Scientist: The target is DNA-formamidopyrimidine glycosylase from Candidatus Bipolaricaulota.

Target sequence: MGGLRGPLRRSRPRAPKRPPSGRHVRGWGTRVQPLGMPELPEVESTVRALRPKVLGQTLLRLHALDPVFDFVPKSLALPAQVRALERQGKYILFGLGDLWLVVHLRMSGRLLWEEGQARPPHTRLVLEFPHGNVLFVDVRRLGTVEVVPEFTEELGPDALSDLSFLPEALKGSRAPIKVWLLDQRNIAGIGNIYAAEILFRAGIDPRRPANSLGPREVQRLKEAIPKVLKEAIEALGTTLADGAYQTPEGEAGDYEPWVYGREGLPCKVCGTPIERIELGGRGTYFCPRCQR

Starting minibinder: MEIVEEIERALREHPSENPEAAREGKREVAAHLRKLVSVDPKRATYNAALAPDGSPMDGDGPLIDLDKEEAEALIDLLERLA

Modelled complex:
Amino acid sequence: MGGLRGPLRRSRPRAPKRPPSGRHVRGWGTRVQPLGMPELPEVESTVRALRPKVLGQTLLRLHALDPVFDFVPKSLALPAQVRALERQGKYILFGLGDLWLVVHLRMSGRLLWEEGQARPPHTRLVLEFPHGNVLFVDVRRLGTVEVVPEFTEELGPDALSDLSFLPEALKGSRAPIKVWLLDQRNIAGIGNIYAAEILFRAGIDPRRPANSLGPREVQRLKEAIPKVLKEAIEALGTTLADGAYQTPEGEAGDYEPWVYGREGLPCKVCGTPIERIELGGRGTYFCPRCQR
Amino acid sequence: MEIVEEIERALREHPSENPEAAREGKREVAAHLRKLVSVDPKRATYNAALAPDGSPMDGDGPLIDLDKEEAEALIDLLERLA
């Protein structure tokens, strides 16, 4: 029964809650409760939704609506067929002849499919196809677009690939396991939401040094990573209270966190209040009873 | 500039638990911010996202709003520290 995107979410729309309004302030150290950043599940869901719309189709034109992207239309010989649409880590890759259009959504970027002429606020780049457009919408202008002959980012193995490297790689690091998981050069695609969810599922305290994990703990981690990420993909990702993340077709992600964003709420397994700490300036959520 | 001095102090006082990721994060923020300032120099504010320990912004880290002079000073700081 794989109906993870059941009518439940589509039959009960609600306005997204505004995030707590932190100023984007001049004073360092004042935290903004951030919007959900697209991680592997959100990016994979985005790519899967876009493939049937653009793969094999002709990209007719690119419209740069932000000067930071003026170079993009100038870097491509268009029209061109989209020969590939791929994900590596959190990167989205459009294959266009001998070049790749490489998109990273960062904290506030998203790709929308729009069949009409609507352009939401903060649309930065438009990919025009015969039957619709892919809109890159990015409130904070932190997302990136590059045009390259070869994708050469220094990424570790993808979090959905074979994880047989994991036991040896972990032995080499004294970093807290949560910090280790966030480093895209160690393993690609895991961000703050799913690091918390994975470590909960594996029963591992986020503060544990990576090289302190015993063989059973490493095995649990190896199993938890694909399990959580695949569950999240089947749910179309996580849409936090601000409602910012949506699939290209406008669907909210249905993944329900077990710990992320649940400080002070009872653990869904044992009832112990979920704790929040800071690791490297990042809010880190865990159950102190279930995670050791 | 007060904000840039505060960022420098925070980076000194919060050594990263992953120093290479922190250097990479500083490089990425500086490069992106330099690109924004270069291509859009008349904008009133520029956004940057940098964790207090300098690690890459791929999560719920703090957001910083800067004017042009502050952005240029932050670029110089991050490039020096990377």

Colleague: All structures and binding effects here are computed, with nothing measured.

Scientist: The first variant changes the binder's A to S at position 10, R to A at 43 and E to V at 70. A10 touches target W28, R43 lies against target R141 despite their like charges, and E70 has no steady partner. Does it retain, exceed or fall short of the starting binding?

Colleague: It falls far short in the prediction, with no reliable placement on the target. No single change can be blamed, and the start remains the incumbent.

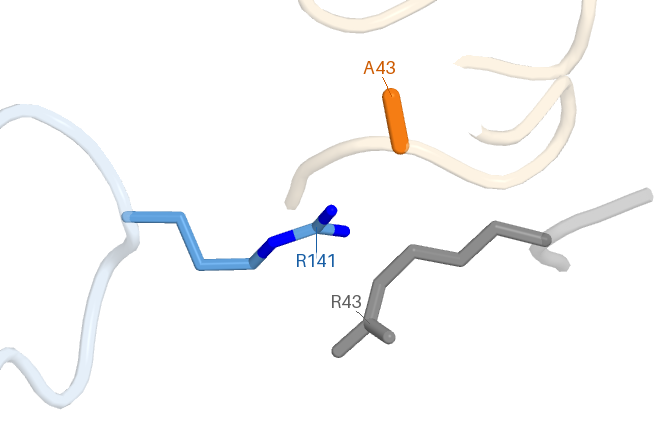
R to A at 43 near target R141, overlaid on the earlier pose, with old side chains gray, new ones orange and target residues blue. Only one of the repeated predictions is pictured each time, with dashes for its possible hydrogen bonds; the text follows the consensus of the predictions, so the two can differ.

Scientist: What is the effect of A to I at position 10 alone, beside target W28?

Colleague: Neutral, as modelled, so the incumbent stays. Isoleucine still meets W28, suggesting room for a larger hydrophobic group but little reward.

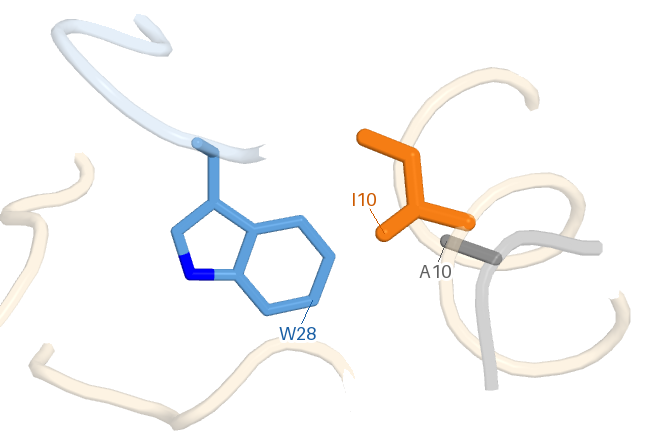
A to I at 10, with target W28.

Scientist: Take E to D at position 5, P to G at 62 and I to F at 64. E5 has no lasting contact, P62 grazes target W28 and G281, and I64 rests against W28. Is this a better binder?

Colleague: Yes, a far better one by prediction, and the new incumbent. The pose shifts, F64 keeps the W28 contact, and binder D53 and S55 gain a salt bridge and a hydrogen bond, respectively, to target R282. An aromatic ring may suit tryptophan, and glycine may free the backbone, but their contributions aren't separated.

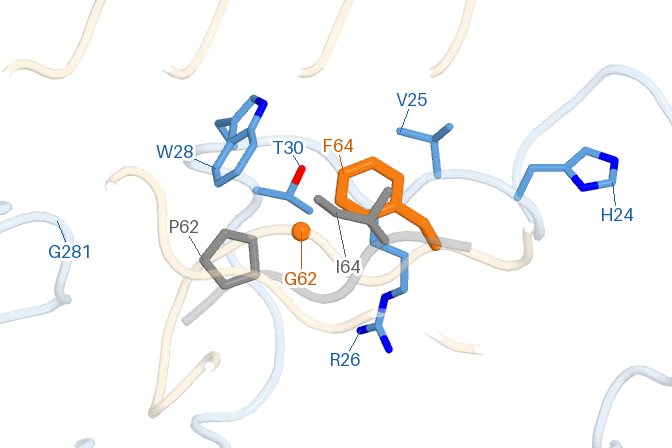
I to F at 64 and P to G at 62, with target V25, R26, W28 and G281.

Scientist: Now L to F at position 36, G to R at 59 and D to G at 60. L36 touches target V68, G59 shares a backbone hydrogen bond with target L35, and D60 bonds to target R276 and G283. Do these impair binding?

Colleague: Yes, predicted binding is badly impaired, and the incumbent stays. F36 keeps V68, but the bonds from 59 and 60 vanish, as does binder D53's salt bridge. Removing an acid and adding arginine probably suits this basic patch poorly.

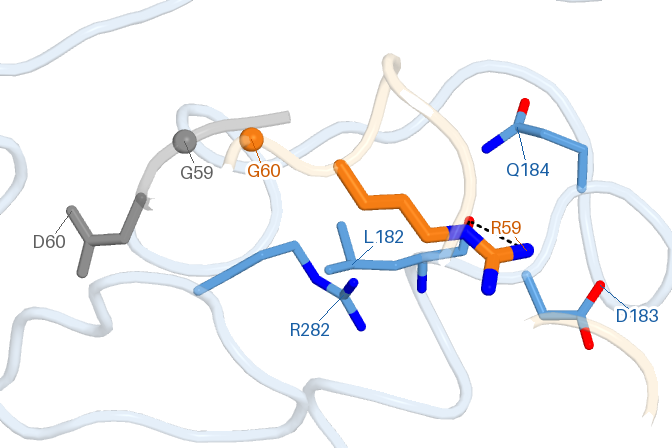
G to R at 59 and D to G at 60, with target L182, D183, Q184 and R282, the old binder overlaid on the new pose.

Scientist: Would D to Y at position 58 compromise the hold? D58 contacts target M37 and hydrogen-bonds to target N192's backbone, though near the acidic E39.

Colleague: Yes, the model expects a weaker hold, so it is dropped. Tyrosine only brushes M37 and N192, and the hydrogen bond goes. That short polar anchor seems to outweigh any repulsion from E39.

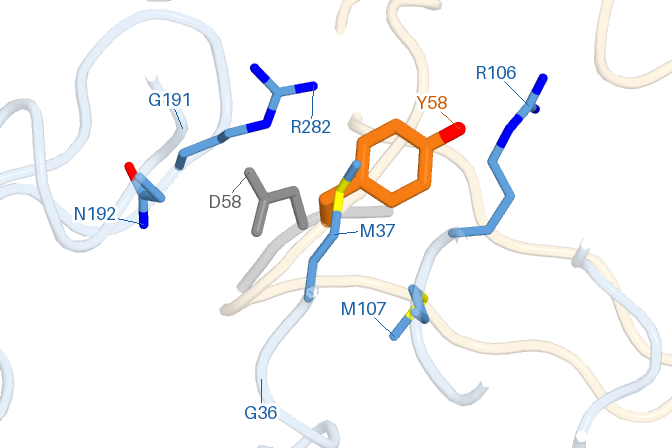
D to Y at 58, with target M37, N192 and R282.

Scientist: Consider P to L at position 52 and R to E at 80. P52 touches target W28 and G281, while R80 has no regular partner. How does this compare with the incumbent?

Colleague: It exceeds it in predicted binding and takes over. L52 additionally reaches target E278 and forms a backbone hydrogen bond with G281, plausibly because leucine has the amide hydrogen proline lacks. E80 makes no steady contact, though its charge could contribute.

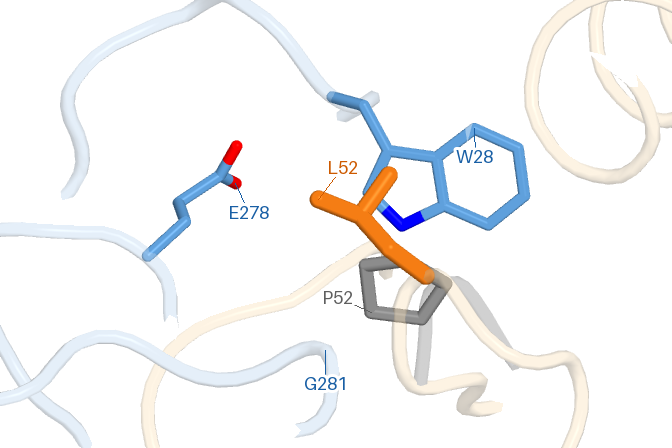
P to L at 52, with target W28, E278 and G281.

Scientist: What is the effect of H to P at position 32? H32 hydrogen-bonds to target R141's backbone and leans on target L142.

Colleague: Strongly negative in the model, which finds no convincing complex. Proline cannot donate that bond and probably distorts the binder's second helix. The incumbent stands.

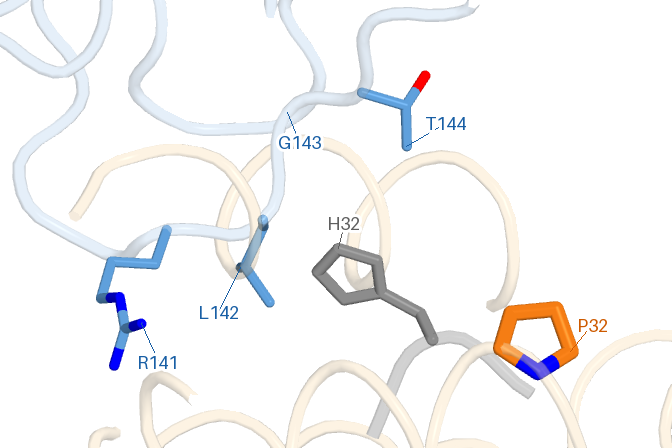
H to P at 32, overlaid on the earlier pose, with target R141 and L142.

Scientist: Try A to I at position 21, K to L at 35 and D to G at 65. A21 skims target D183 and R185, K35 touches target V68, and D65 meets target G22 and bonds backbone to backbone with H24. Do they make a better binder?

Colleague: No, a much worse one is predicted, with its placement uncertain. The cause can't be isolated, and all are discarded.

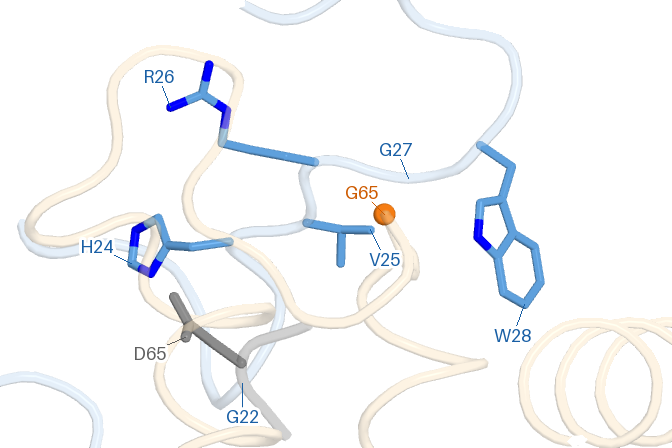
D to G at 65, overlaid on the earlier pose, with target G22 and H24.

Scientist: Does I to L at position 7, with D to S at 65, impair binding? I7 touches target W28, and D65 has those G22 and H24 contacts.

Colleague: Yes, computed binding suffers, so neither is kept. L7 retains W28, but S65 loses both partners and only grazes target R31. Aspartate may help position this strand along the arginine-rich target segment, though the leucine could matter too.

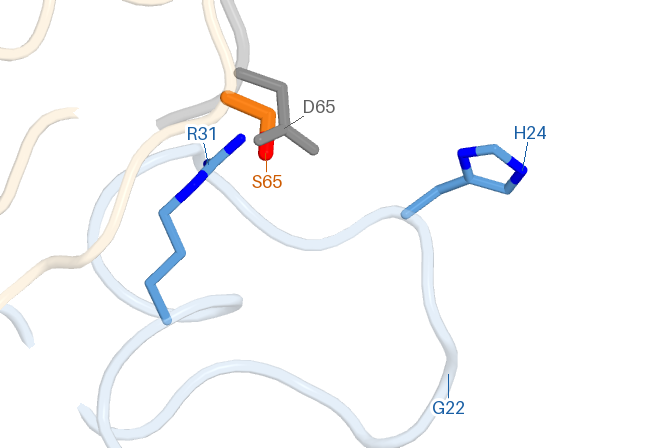
D to S at 65, with target G22, H24 and R31.

Scientist: Next come E to L at position 28, L to G at 63 and F to G at 64. E28 forms a salt bridge with target R106, L63 touches target R26 and R140, and F64 covers target V25 and W28. Would these compromise the hold?

Colleague: Yes, likely severely: no trustworthy pose emerges, and the incumbent remains. Losing a charge pair and hydrophobic bulk could both contribute, and adjacent glycines may loosen the strand.

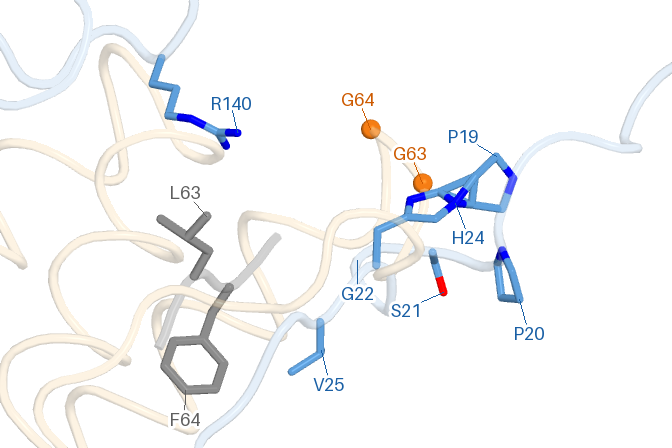
L to G at 63 and F to G at 64, overlaid on the earlier pose, with target H24, V25 and R140.

Scientist: With only E to F at position 28, the partner of target R106, does the variant match the incumbent?

Colleague: It falls short in predicted binding and is set aside. The ring lies against target R106 and T144, but apparently that cannot replace the salt bridge.

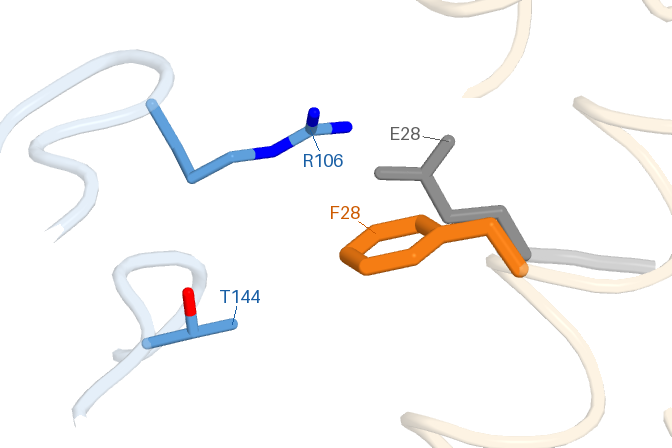
E to F at 28, with target R106 and T144.

Scientist: What is the effect of N to T at position 47, which touches target R140?

Colleague: Positive, by prediction, making this the incumbent. T47 keeps R140, while binder H14, E20 and A49 gain contacts with target E278, R185 and L142, respectively, and binder I7 eases off target W28. Threonine favors strands, so it may help by steadying the binder's first strand.

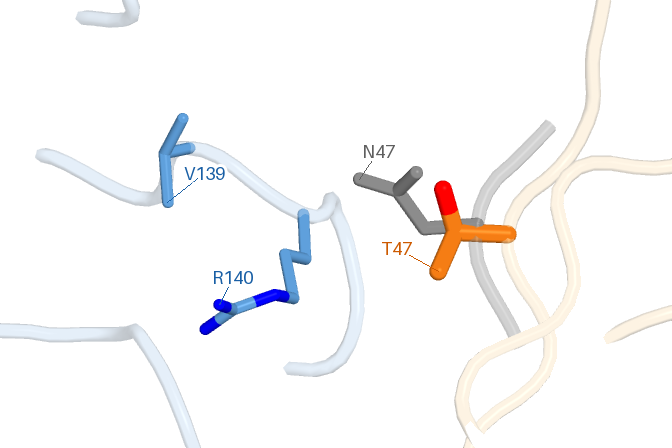
N to T at 47, with target V139 and R140.

Scientist: Take E to R at position 6, I to W at 7 and L to S at 52. E6 and I7 lightly brush target W28, E6 also M1, and L52 contacts target W28, E278 and G281. Is this a better binder?

Colleague: No, a worse one as modelled, so it isn't kept. R6 reaches target L4 and W7 meets W28, but S52 retains only W28. Losing leucine's reach may be responsible, though it isn't tested alone.

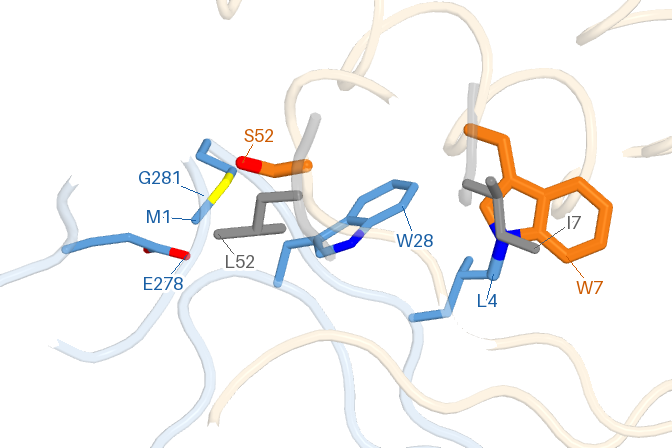
L to S at 52 and I to W at 7, with target W28, E278 and G281.

Scientist: Consider E to I at position 20, E to Q at 28 and P to M at 56. The glutamates pair with target R185 and R106, respectively, and P56's backbone bonds to target R282. Is binding impaired?

Colleague: Yes, heavily in the prediction, which yields no dependable arrangement. Removing acids that face arginines is a plausible cause, but the loop may also need proline. The incumbent holds.

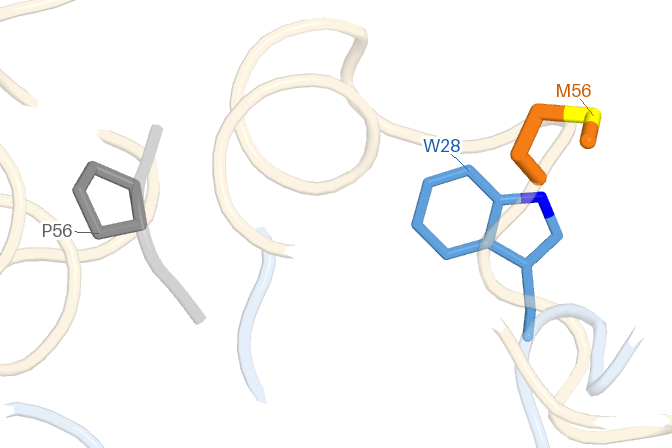
P to M at 56, overlaid on the earlier pose, with target W28.

Scientist: Would L to M at position 11, which has no steady target contact, compromise the hold?

Colleague: Unlikely; the predicted hold stays about the same, and the incumbent is kept. Methionine finds no partner either, and binder D53's salt bridge drops out at no clear cost.

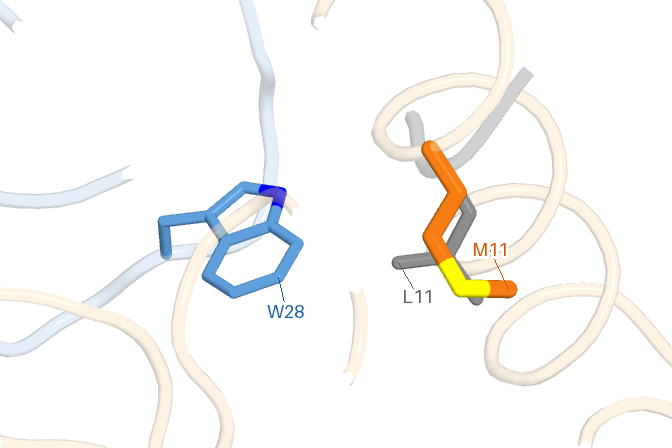
L to M at 11, with target W28.

Scientist: How does E to L at position 6 compare with the incumbent? E6 only skims target M1 and W28.

Colleague: It falls far short by prediction, without a credible docked structure, and is rejected. Such faint contacts don't explain the loss.

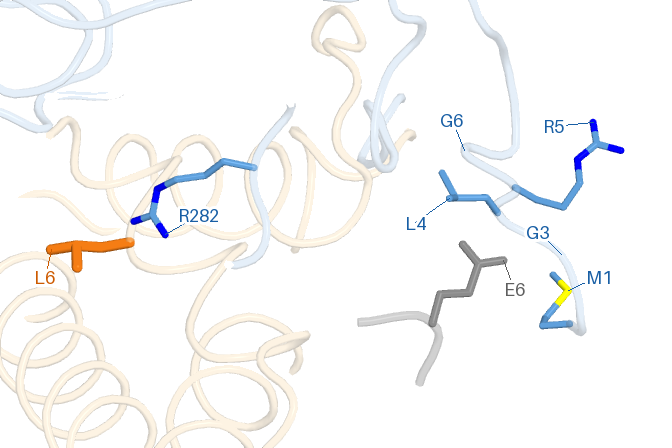
E to L at 6, overlaid on the earlier pose, with target M1, L4 and R5.

Scientist: Which design is best overall?

Colleague: The one carrying D5, T47, L52, G62, F64 and E80, predicted to bind far better than the start, with a confidently modelled interface.

Final sequence: MEIVDEIERALREHPSENPEAAREGKREVAAHLRKLVSVDPKRATYTAALALDGSPMDGDGGLFDLDKEEAEALIDLLEELA

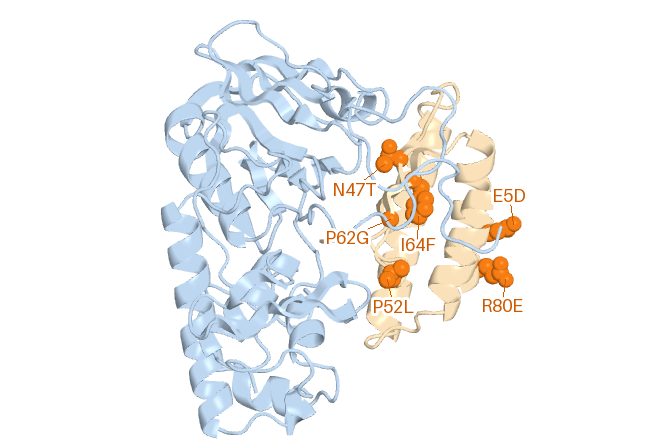
The final complex, with the target pale blue, the binder pale orange and side chains that differ from the start as orange spheres.

Scientist: What does this target want from a binder?

Colleague: The predictions favor hydrophobic side chains around target W28, from binder A10, L50, L52 and F64, with L63 against target R26 and R140. They favor acids facing the target's arginines: E28 at R106 has the most direct support, alongside E20 at R185 and D60 at R276. Binder H32 and D58 supply hydrogen bonds to the target's backbone, and threonine suits strand position 47.

They disfavor trading the acids at 28 and 58 for aromatic rings, putting proline at helical position 32, and replacing E6 with leucine. Combinations that shrink 52, 60, 63, 64 or 65 also fare poorly, though the blame there is less certain.